# An antibody Fv against a RelE/ParE family toxin

The starting design was an antibody Fv modelled against the helices and N-terminal strand of a type II toxin-antitoxin system RelE/ParE family toxin from Streptosporangiales.

Target: MPDHLMISPPVRREMAALPEGLRKLVFDVILLLLEQPHPPGSQAHEGVADMYWLELDQVTIYYNAFGTGTIILQQVVVND

Starting design: VH: EVQLVQSGAEVKKPGSSVKVSCKASGGTSSVDGVSWVRQAPGQGLEWMGVIFLFIDLPNYAQKFQGRVTITADESTSTAYMELSSLRSEDTAVYYCARASLQPGLKTSWGQGTLVTVSS VL: NFMLTQPHSVSESPGKTVTISCTRSSGSNSKNPIQWYQQRPGSAPTTVIYEDNKRASGVPDRFSGSIDSSSNSASLTISGLKTEDEADYYCQSFDYSKKIMVFGGGTKLTVL

This is the structural model for those sequences.
């Protein structure tokens, strides 16, 4: 289980600006990642070590998961 | 250590609204929730709702849905709870309580705000 | 939603040990850690135990928390009881999937 979750202020502001339905979805994805940093469907980023992405429903989450237990939320993208 | 300071006591008439503030200072986590909990005289703690600050996401207890609005202003580190259509049974001490989703962090409590609803 | 059930009151003599139970109606304690709050008359609650068994800063080591998975319950144990321990005690858990805070009904501890 990760010891730390980090979200930069710009990413927090972007998430808070989403419609409420998408904010609920993003919140649930964050909880999933806190319990399982590499859930089914998570894919390793080809160009950046320890970077992953997970597409669930209407959002794609880009994040780092380190062996130390730290997760950094890098970007939330609303799918088309 | 986060410290929570709430706005002062209020006396309200039935049918009006009250808005209580909860200002945070000190250390904070990047993923915090602020809950509002009330306690009527001689009664236990009753959860009213929460806002998850990092994503501006509120959630309300079913009993209060439609009467309660919980908001936050990150620029001032202040959360607010507004309860409308007040009744005498809404007389209580209202507390804010702040906790993080990160493991190992304890809940911090505000000092409480007495709201008295009387004619 | 699950419920947390506590005895309404407990009492014990100074110097003795008391245990306050907190039983979950459904679900598992392992995914929703328990916190314990102490509330003296006229005061805000304060956290004494968090994450099931961790003492908050400044809380004496005679306070301890435990979990019993077989009975789906948590316990607050106070040894070496002092008159200053007389208070209301609440257990609390957060249901992250439903995004709600669940409180036990509270237990009044009397030190005779």
């Amino acid at each position: 289980m990760p010891d730390h979750l980090m979200i930069s202020p710009p990413v927090r502001r972007e998430m808070a600006a989403l419609p409420e339905g998408l904010r609920k979805l993003v919140f649930d994805v964050i909880l999933l990642l806190l319990e399982q940093p590499h859930p089914p469907g998570s894919q390793a980023h080809e160009g950046v070590a320890d970077m992953y992405w997970l597409e669930l429903d209407q959002v794609t989450i880009y994040y780092n998961a380190f062996g130390t237990g730290t997760i950094i939320l890098q970007q939330v993208v609303v799918n088309d | 250590e986060v410290q929570l300071v709430q706005s002062g006591a209020e006396v309200k008439k039935p049918g009006s609204s009250v808005k209580v503030s909860c200002k945070a200072s000190g250390g904070t986590s990047s993923v915090d929730g602020v809950s509002w909990v009330r306690q009527a005289p001689g009664q236990g703690l009753e959860w009213m709702g929460v806002i998850f600050l990092f994503i501006d996401l509120p959630n309300y207890a079913q009993k209060f849905q439609g009467r309660v609005t919980i908001t936050a202003d990150e620029s001032t580190s202040t959360a607010y709870m507004e309860l409308s259509s007040l009744r005498s049974e809404d007389t209580a001490v209202y507390y804010c309580a702040r906790a993080s989703l990160q493991p190992g962090l304890k809940t911090s409590w505000g000092q409480g705000t007495l709201v008295t609803v009387s004619s | 939603n699950f419920m947390l059930t506590q005895p309404h009151s407990v009492s014990e003599s100074p110097g003795k040990t008391v245990t306050i139970s907190c039983t979950r109606s459904s679900g598992s304690n392992s995914k929703n850690p328990i916190q314990w709050y102490q509330q003296r008359p006229g005061s805000a609650p304060t956290t004494v135990i968090y994450e099931d068994n961790k003492r908050a800063s400044g809380v004496p080591d005679r306070f301890s928390g435990s979990i019993d998975s077989s009975s789906n319950s948590a316990s607050l144990t106070i040894s070496g009881l002092k008159t200053e321990d007389e208070a209301d005690y609440y257990c609390q858990s957060f249901d992250y999937s439903k995004k709600i805070m669940v409180f036990g009904g509270g237990t009044k501890l009397t030190v005779l």

Binder residues are marked HC (heavy chain) or LC (light chain), and unmarked residues belong to the target. Numbering is sequential along each chain and follows no antibody scheme. Every structure and effect on binding was computed from a model's assessment of the interface, and none was measured.

CDR-H2 laid HC Phe52, HC Phe54, HC Ile55 and HC Leu57 over a largely nonpolar patch around target Phe27. CDR-H1 and CDR-H3 met the strand at Leu5, while CDR-L3 reached Phe27, Asp28 and Leu31. Each mutant was made from the running best, initially this design.

## The Phe27 patch and the neighbouring strand

HC Leu57Glu + LC Lys99Trp replaced a leucine touching Arg23, Lys24 and Phe27, and a lysine that touched Phe27 and formed a salt bridge with Asp28. The predicted loss was large. The mutant could not be placed reliably, perhaps because a nonpolar contact and a charge pair were removed together.

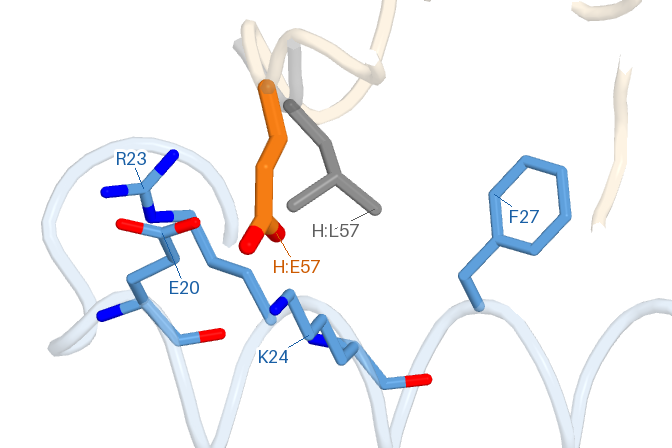
HC Leu57Glu laid onto the earlier pose near Arg23, Lys24 and Phe27, with the old side chain gray, the new one orange and target residues blue. Only one of the repeated predictions is pictured each time, with dashes for its possible hydrogen bonds; only those that persist from model to model count as bonds in the text.

HC Ser30Gly + HC Phe54Leu changed a serine hydrogen-bonded to the Leu5 backbone and a ring lying among Ile7, Arg12, Met15, Phe27 and Ile30. Predicted affinity decreased sharply, leaving no dependable binding mode. Leucine may have underfilled the ring's space, and glycine offered no hydroxyl.

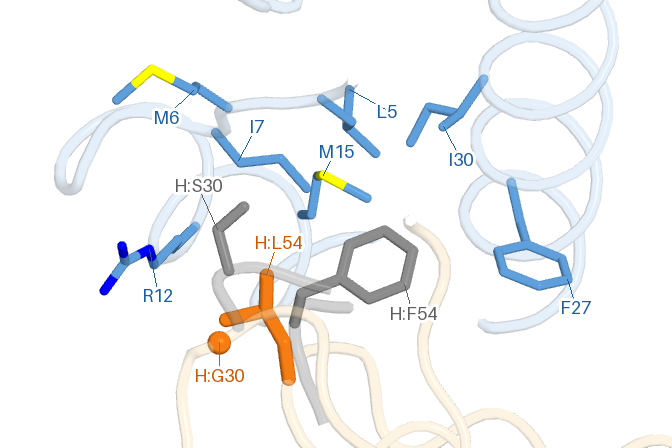
HC Ser30Gly + HC Phe54Leu with target Leu5, Ile7, Arg12 and Phe27.

HC Val31Phe enlarged a side chain resting against Leu5. This edit alone was predicted to destabilize the complex greatly. No trustworthy contacts emerged, but the ring was plausibly too bulky to fit beside the strand.

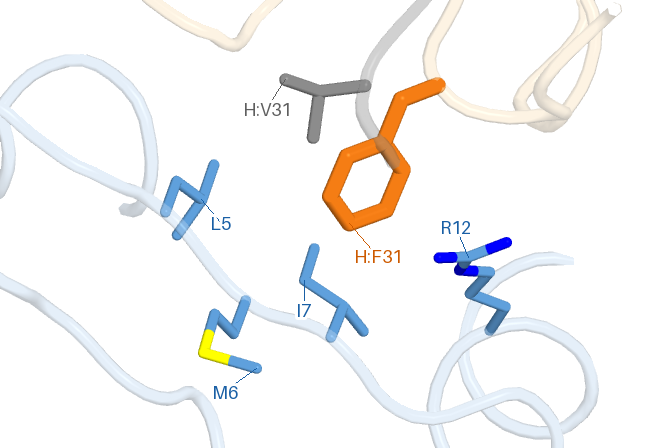
HC Val31Phe beside target Leu5, Met6, Ile7 and Arg12.

HC Val31Leu + HC Phe54Val altered the same Leu5 contact and the ring between Ile7 and Phe27. The mutant came out far behind in the prediction, with its position unresolved. Valine probably could not span the ring's site, although the longer leucine may also have crowded the strand.

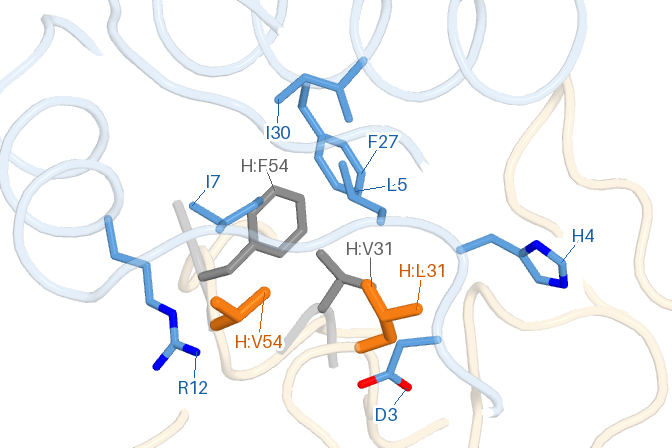
HC Val31Leu + HC Phe54Val with target Leu5, Ile7, Phe27 and Ile30.

HC Leu57Thr + LC Lys99Ala shortened two neighbours of Phe27, one of them the partner of Asp28. A large predicted loss followed, again without a settled pose. Smaller residues fared as poorly as glutamate and tryptophan had, suggesting that the original contacts mattered at one or both positions.

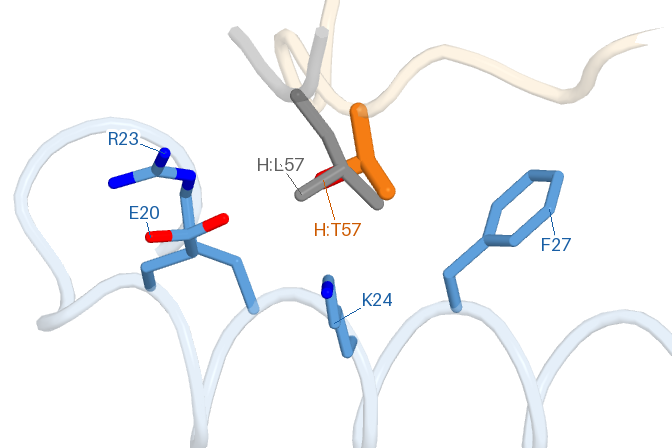
HC Leu57Thr near target Glu20, Arg23, Lys24 and Phe27.

HC Phe52Met + HC Phe54Tyr exchanged both phenylalanines touching Phe27. Predicted affinity decreased steeply, and the docking became uncertain. Burying a tyrosine hydroxyl among nonpolar groups can be costly, but that effect could not be separated from the methionine's.

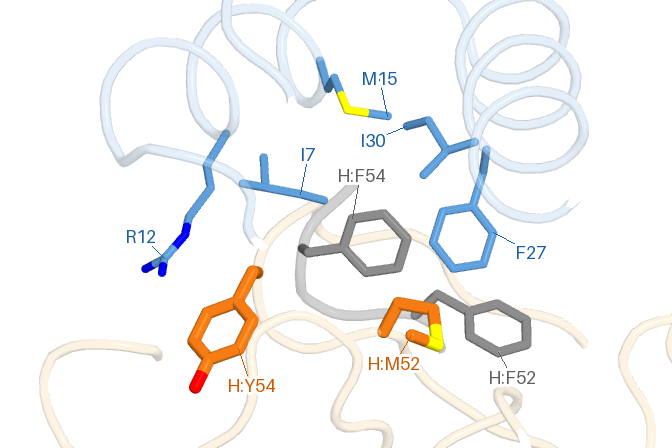
HC Phe52Met + HC Phe54Tyr with target Ile7, Met15, Phe27 and Ile30.

HC Phe54Trp + HC Gln102Trp replaced the ring reaching Ile30 and a glutamine hydrogen-bonded to the Leu5 backbone. The mutant came out behind in the prediction. HC Trp54 kept the old ring's neighbours except Ile30, while HC Trp102 touched Pro2 and His4 without the backbone bond. New hydrogen bonds reached Arg12 and Arg23, but the salt bridge from HC Glu74 to Arg12 disappeared, as did contacts with Leu5 and Val26. The larger rings seemingly shifted the fit.

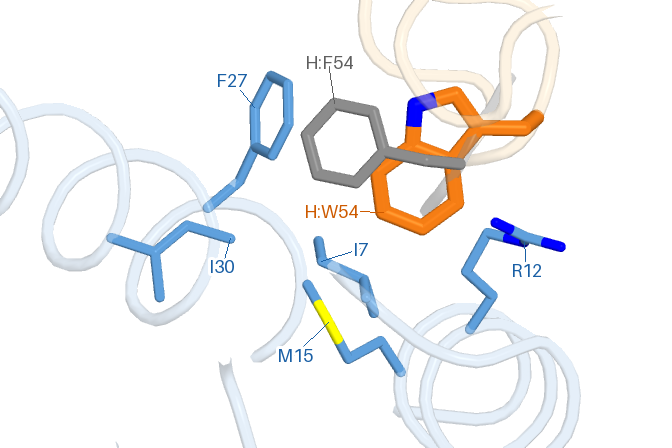
HC Phe54Trp among target Ile7, Arg12, Met15, Phe27 and Ile30.

## The light-chain edge and CDR-H2

HC Phe52Ile + LC Tyr96Met removed aromatic rings touching Phe27 and Leu31, respectively. Predicted affinity was essentially unchanged, and the starting design remained the running best. Both replacements kept their partners, suggesting that nonpolar bulk sufficed at these sites.

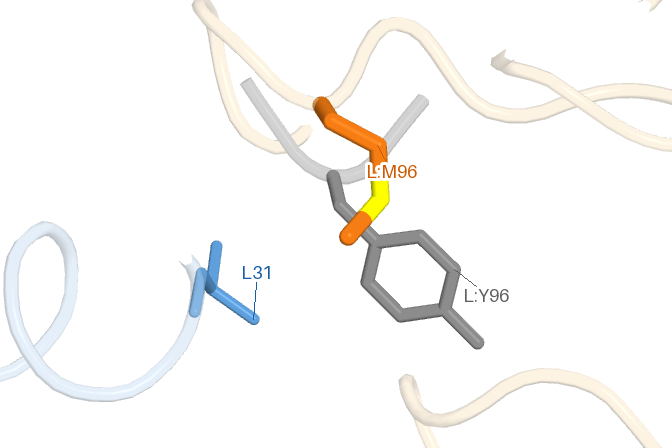
LC Tyr96Met beside target Leu31.

LC Lys98Ala + LC Lys99Arg changed a lysine with no persistent target contact and the lysine next to Phe27 and Asp28. The pair was predicted to stabilize the complex and became the running best. LC Arg99 kept the Phe27 contact and the salt bridge, and also lay against Lys24 and hydrogen-bonded to its backbone. Arginine's extra hydrogen-bond donors offered a plausible reason, though LC Ala98, still out of contact, may have contributed.

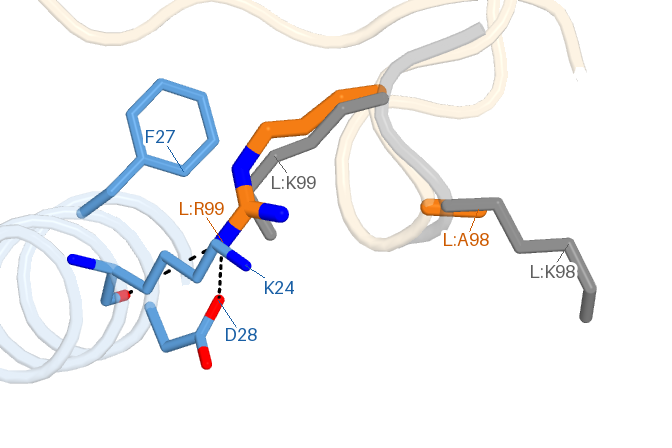
LC Lys98Ala + LC Lys99Arg with target Lys24, Phe27 and Asp28.

HC Phe54Ile + LC Arg99Val put branched aliphatic residues in place of the central ring over Phe27 and the arginine spanning Lys24 to Asp28. The result was a large predicted loss. No convincing pose remained, possibly because both the ring's broad surface and the arginine's polar bonds were gone.

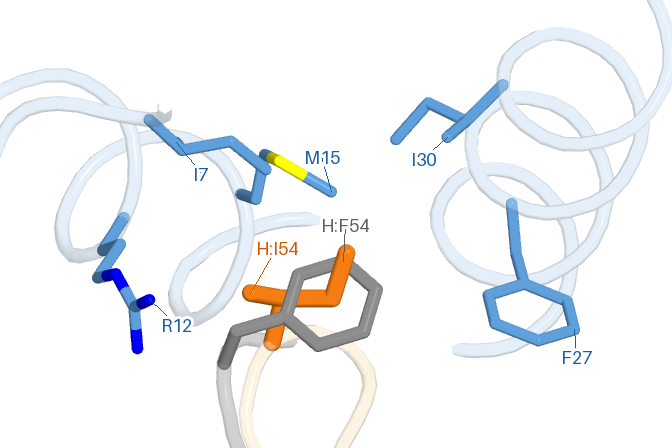
HC Phe54Ile among target Ile7, Arg12, Met15, Phe27 and Ile30.

LC Lys31Arg altered a CDR-L1 lysine that formed a salt bridge with Glu35 in the running best. Predicted affinity increased, and the edit was carried forward. The arginine made no lasting target contact, and HC Val31 lost touch with Leu5, so the contacts did not explain the gain.

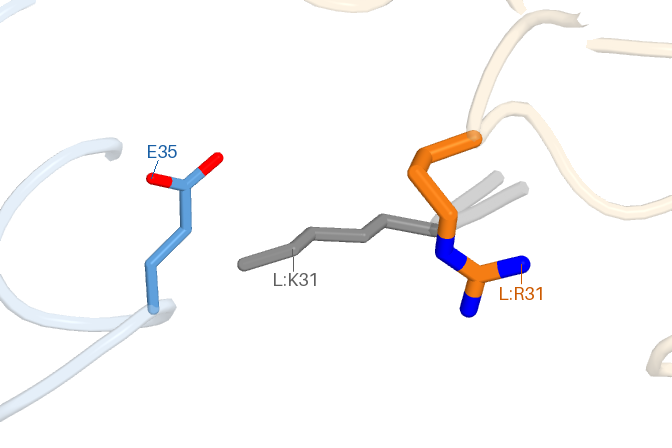
LC Lys31Arg with target Glu35.

## The heavy-chain loops across helices and strand

HC Phe54Glu + HC Ile55Trp replaced the ring then touching Ile7, Arg12, Phe27 and Ile30, and an isoleucine against Met15, Arg23 and Val26. The mutant fell far behind in the prediction and lacked a reliable placement. A carboxylate probably suited this nonpolar site poorly despite nearby Arg12, and tryptophan may have added crowding.

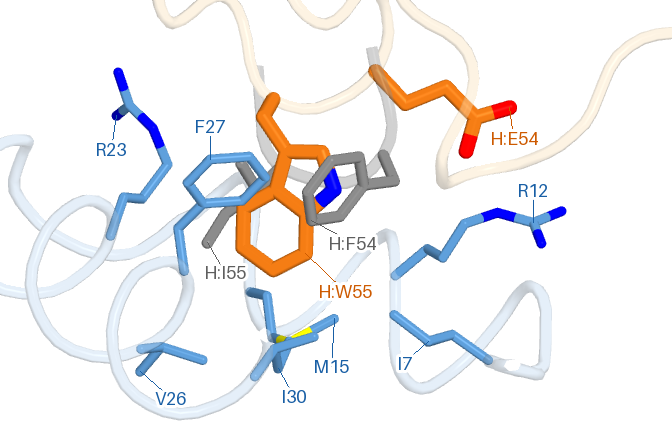
HC Phe54Glu + HC Ile55Trp with target Arg12, Met15, Val26 and Phe27.

HC Leu57Asp + HC Gln102Ser changed the leucine along Arg23, Lys24 and Phe27, and the glutamine touching His4 and bonding to the Leu5 backbone. The pair was predicted to destabilize the complex severely. Its contacts could not be assigned, but aspartate lacked leucine's nonpolar surface, and serine may have been too short to reach the strand.

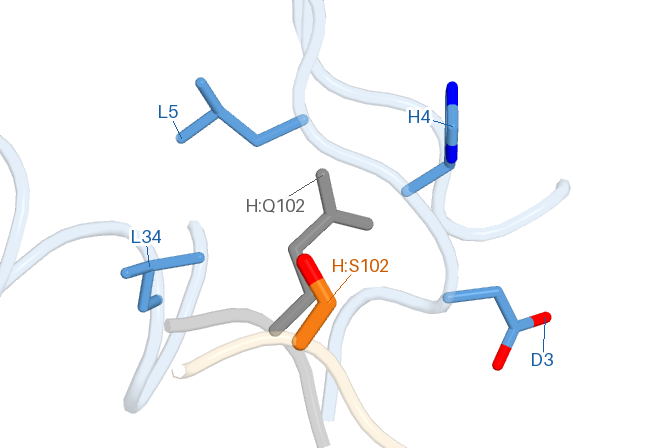
HC Gln102Ser laid onto the earlier pose near target Asp3, His4, Leu5 and Leu34.

HC Ser30Val replaced a serine that by then rested against Met6. Predicted affinity decreased. The valine touched Ile7 and Arg12, and HC Val31 regained Leu5, but HC Gln102 lost its hydrogen bond to the Leu5 backbone. The added bulk may have disturbed the alignment along the strand.

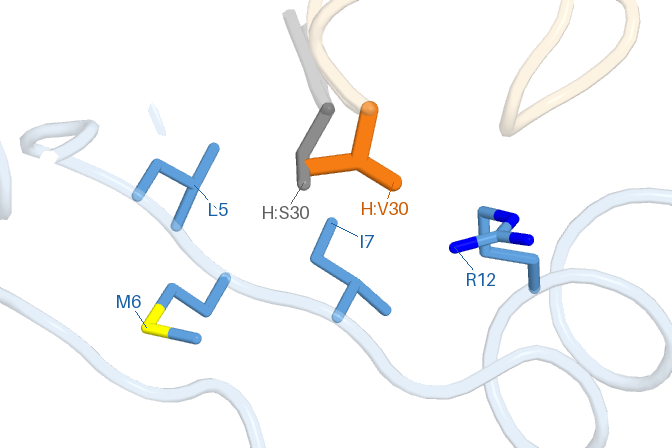
HC Ser30Val beside target Leu5, Met6, Ile7 and Arg12.

HC Ile55Glu + HC Leu57Asp put acids in place of side chains that together covered Met15, Arg23, Lys24, Val26 and Phe27. The predicted loss was large, with no well-defined complex. Although Arg23 and Lys24 were positively charged, their aliphatic stems and nonpolar neighbours probably called for hydrophobic partners.

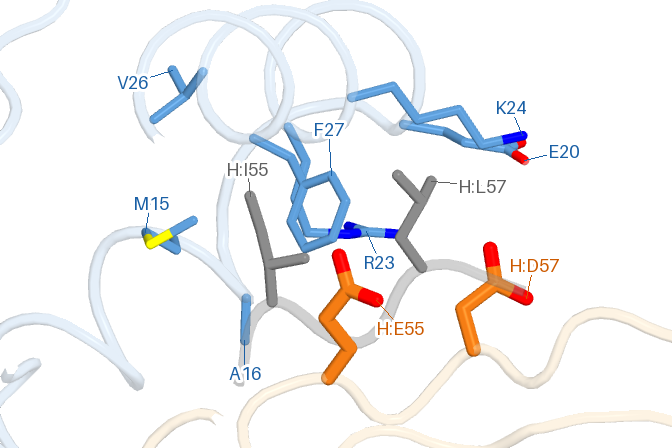
HC Ile55Glu + HC Leu57Asp with target Met15, Arg23, Lys24, Val26 and Phe27.

HC Gly33Tyr + HC Gln102Asn changed a glycine without regular target contact and the glutamine at His4 and Leu5. The mutant came out ahead in the prediction and became the running best. HC Asn102 kept the backbone hydrogen bond and lay against both His4 and Leu5. HC Ser30 gained a hydrogen bond to the Ile7 backbone and HC Pro103 met Pro2, while HC Phe54 lost Ile7 and HC Leu57 lost Arg23. The shorter amide may have drawn the strand closer, although HC Tyr33, which did not consistently touch the target, could have reshaped the loops.

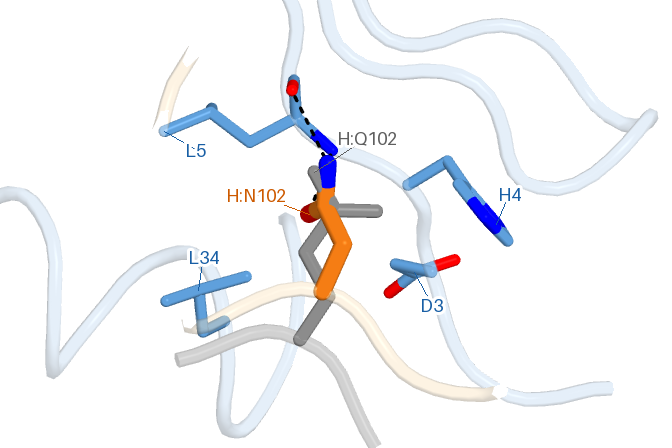
HC Gln102Asn near target Asp3, His4, Leu5 and Leu34.

## The whole interface

The overall best carried HC Gly33Tyr + HC Gln102Asn + LC Lys31Arg + LC Lys98Ala + LC Lys99Arg. It came out far ahead of the start in the prediction, with a confidently modelled interface.

Final design: VH: EVQLVQSGAEVKKPGSSVKVSCKASGGTSSVDYVSWVRQAPGQGLEWMGVIFLFIDLPNYAQKFQGRVTITADESTSTAYMELSSLRSEDTAVYYCARASLNPGLKTSWGQGTLVTVSS VL: NFMLTQPHSVSESPGKTVTISCTRSSGSNSRNPIQWYQQRPGSAPTTVIYEDNKRASGVPDRFSGSIDSSSNSASLTISGLKTEDEADYYCQSFDYSARIMVFGGGTKLTVL

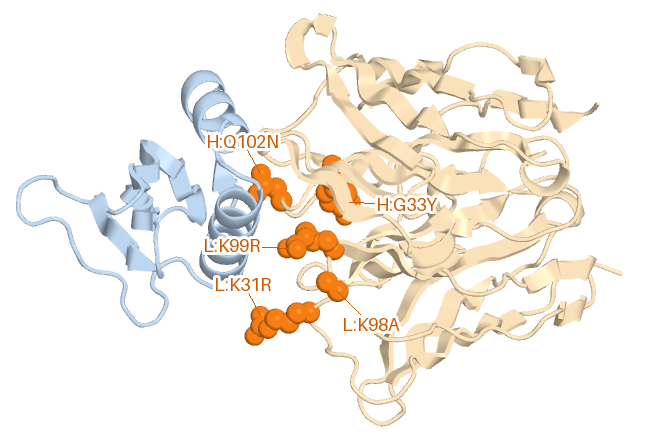
The final complex, with the target pale blue, the binder pale orange and side chains that differ from the start as orange spheres.

The predictions favored a hydrophobic CDR-H2 around target Phe27, built on HC Phe54, HC Ile55 and HC Leu57. Every mutant that altered one of these fell behind, though each carried two edits. HC position 52 and LC position 96 were more permissive, jointly accepting nonaromatic hydrophobic residues.

At the light-chain edge, the predictions favored arginine at LC positions 31 and 99, the latter alongside LC Ala98. Charge pairing was an incomplete explanation: in the final model, LC Arg31 simply touched Glu35, while LC Arg99 lay against Phe27, near the like-charged Lys24 and without its Asp28 salt bridge.

Along the strand, they favored small residues, HC Ser30 and HC Val31, and an amide at HC position 102 that could bond to the Leu5 backbone, preferably asparagine accompanied by HC Tyr33. They argued against extra bulk at HC positions 30 and 31, acids at HC positions 54, 55 and 57, and resizing the ring of HC Phe54.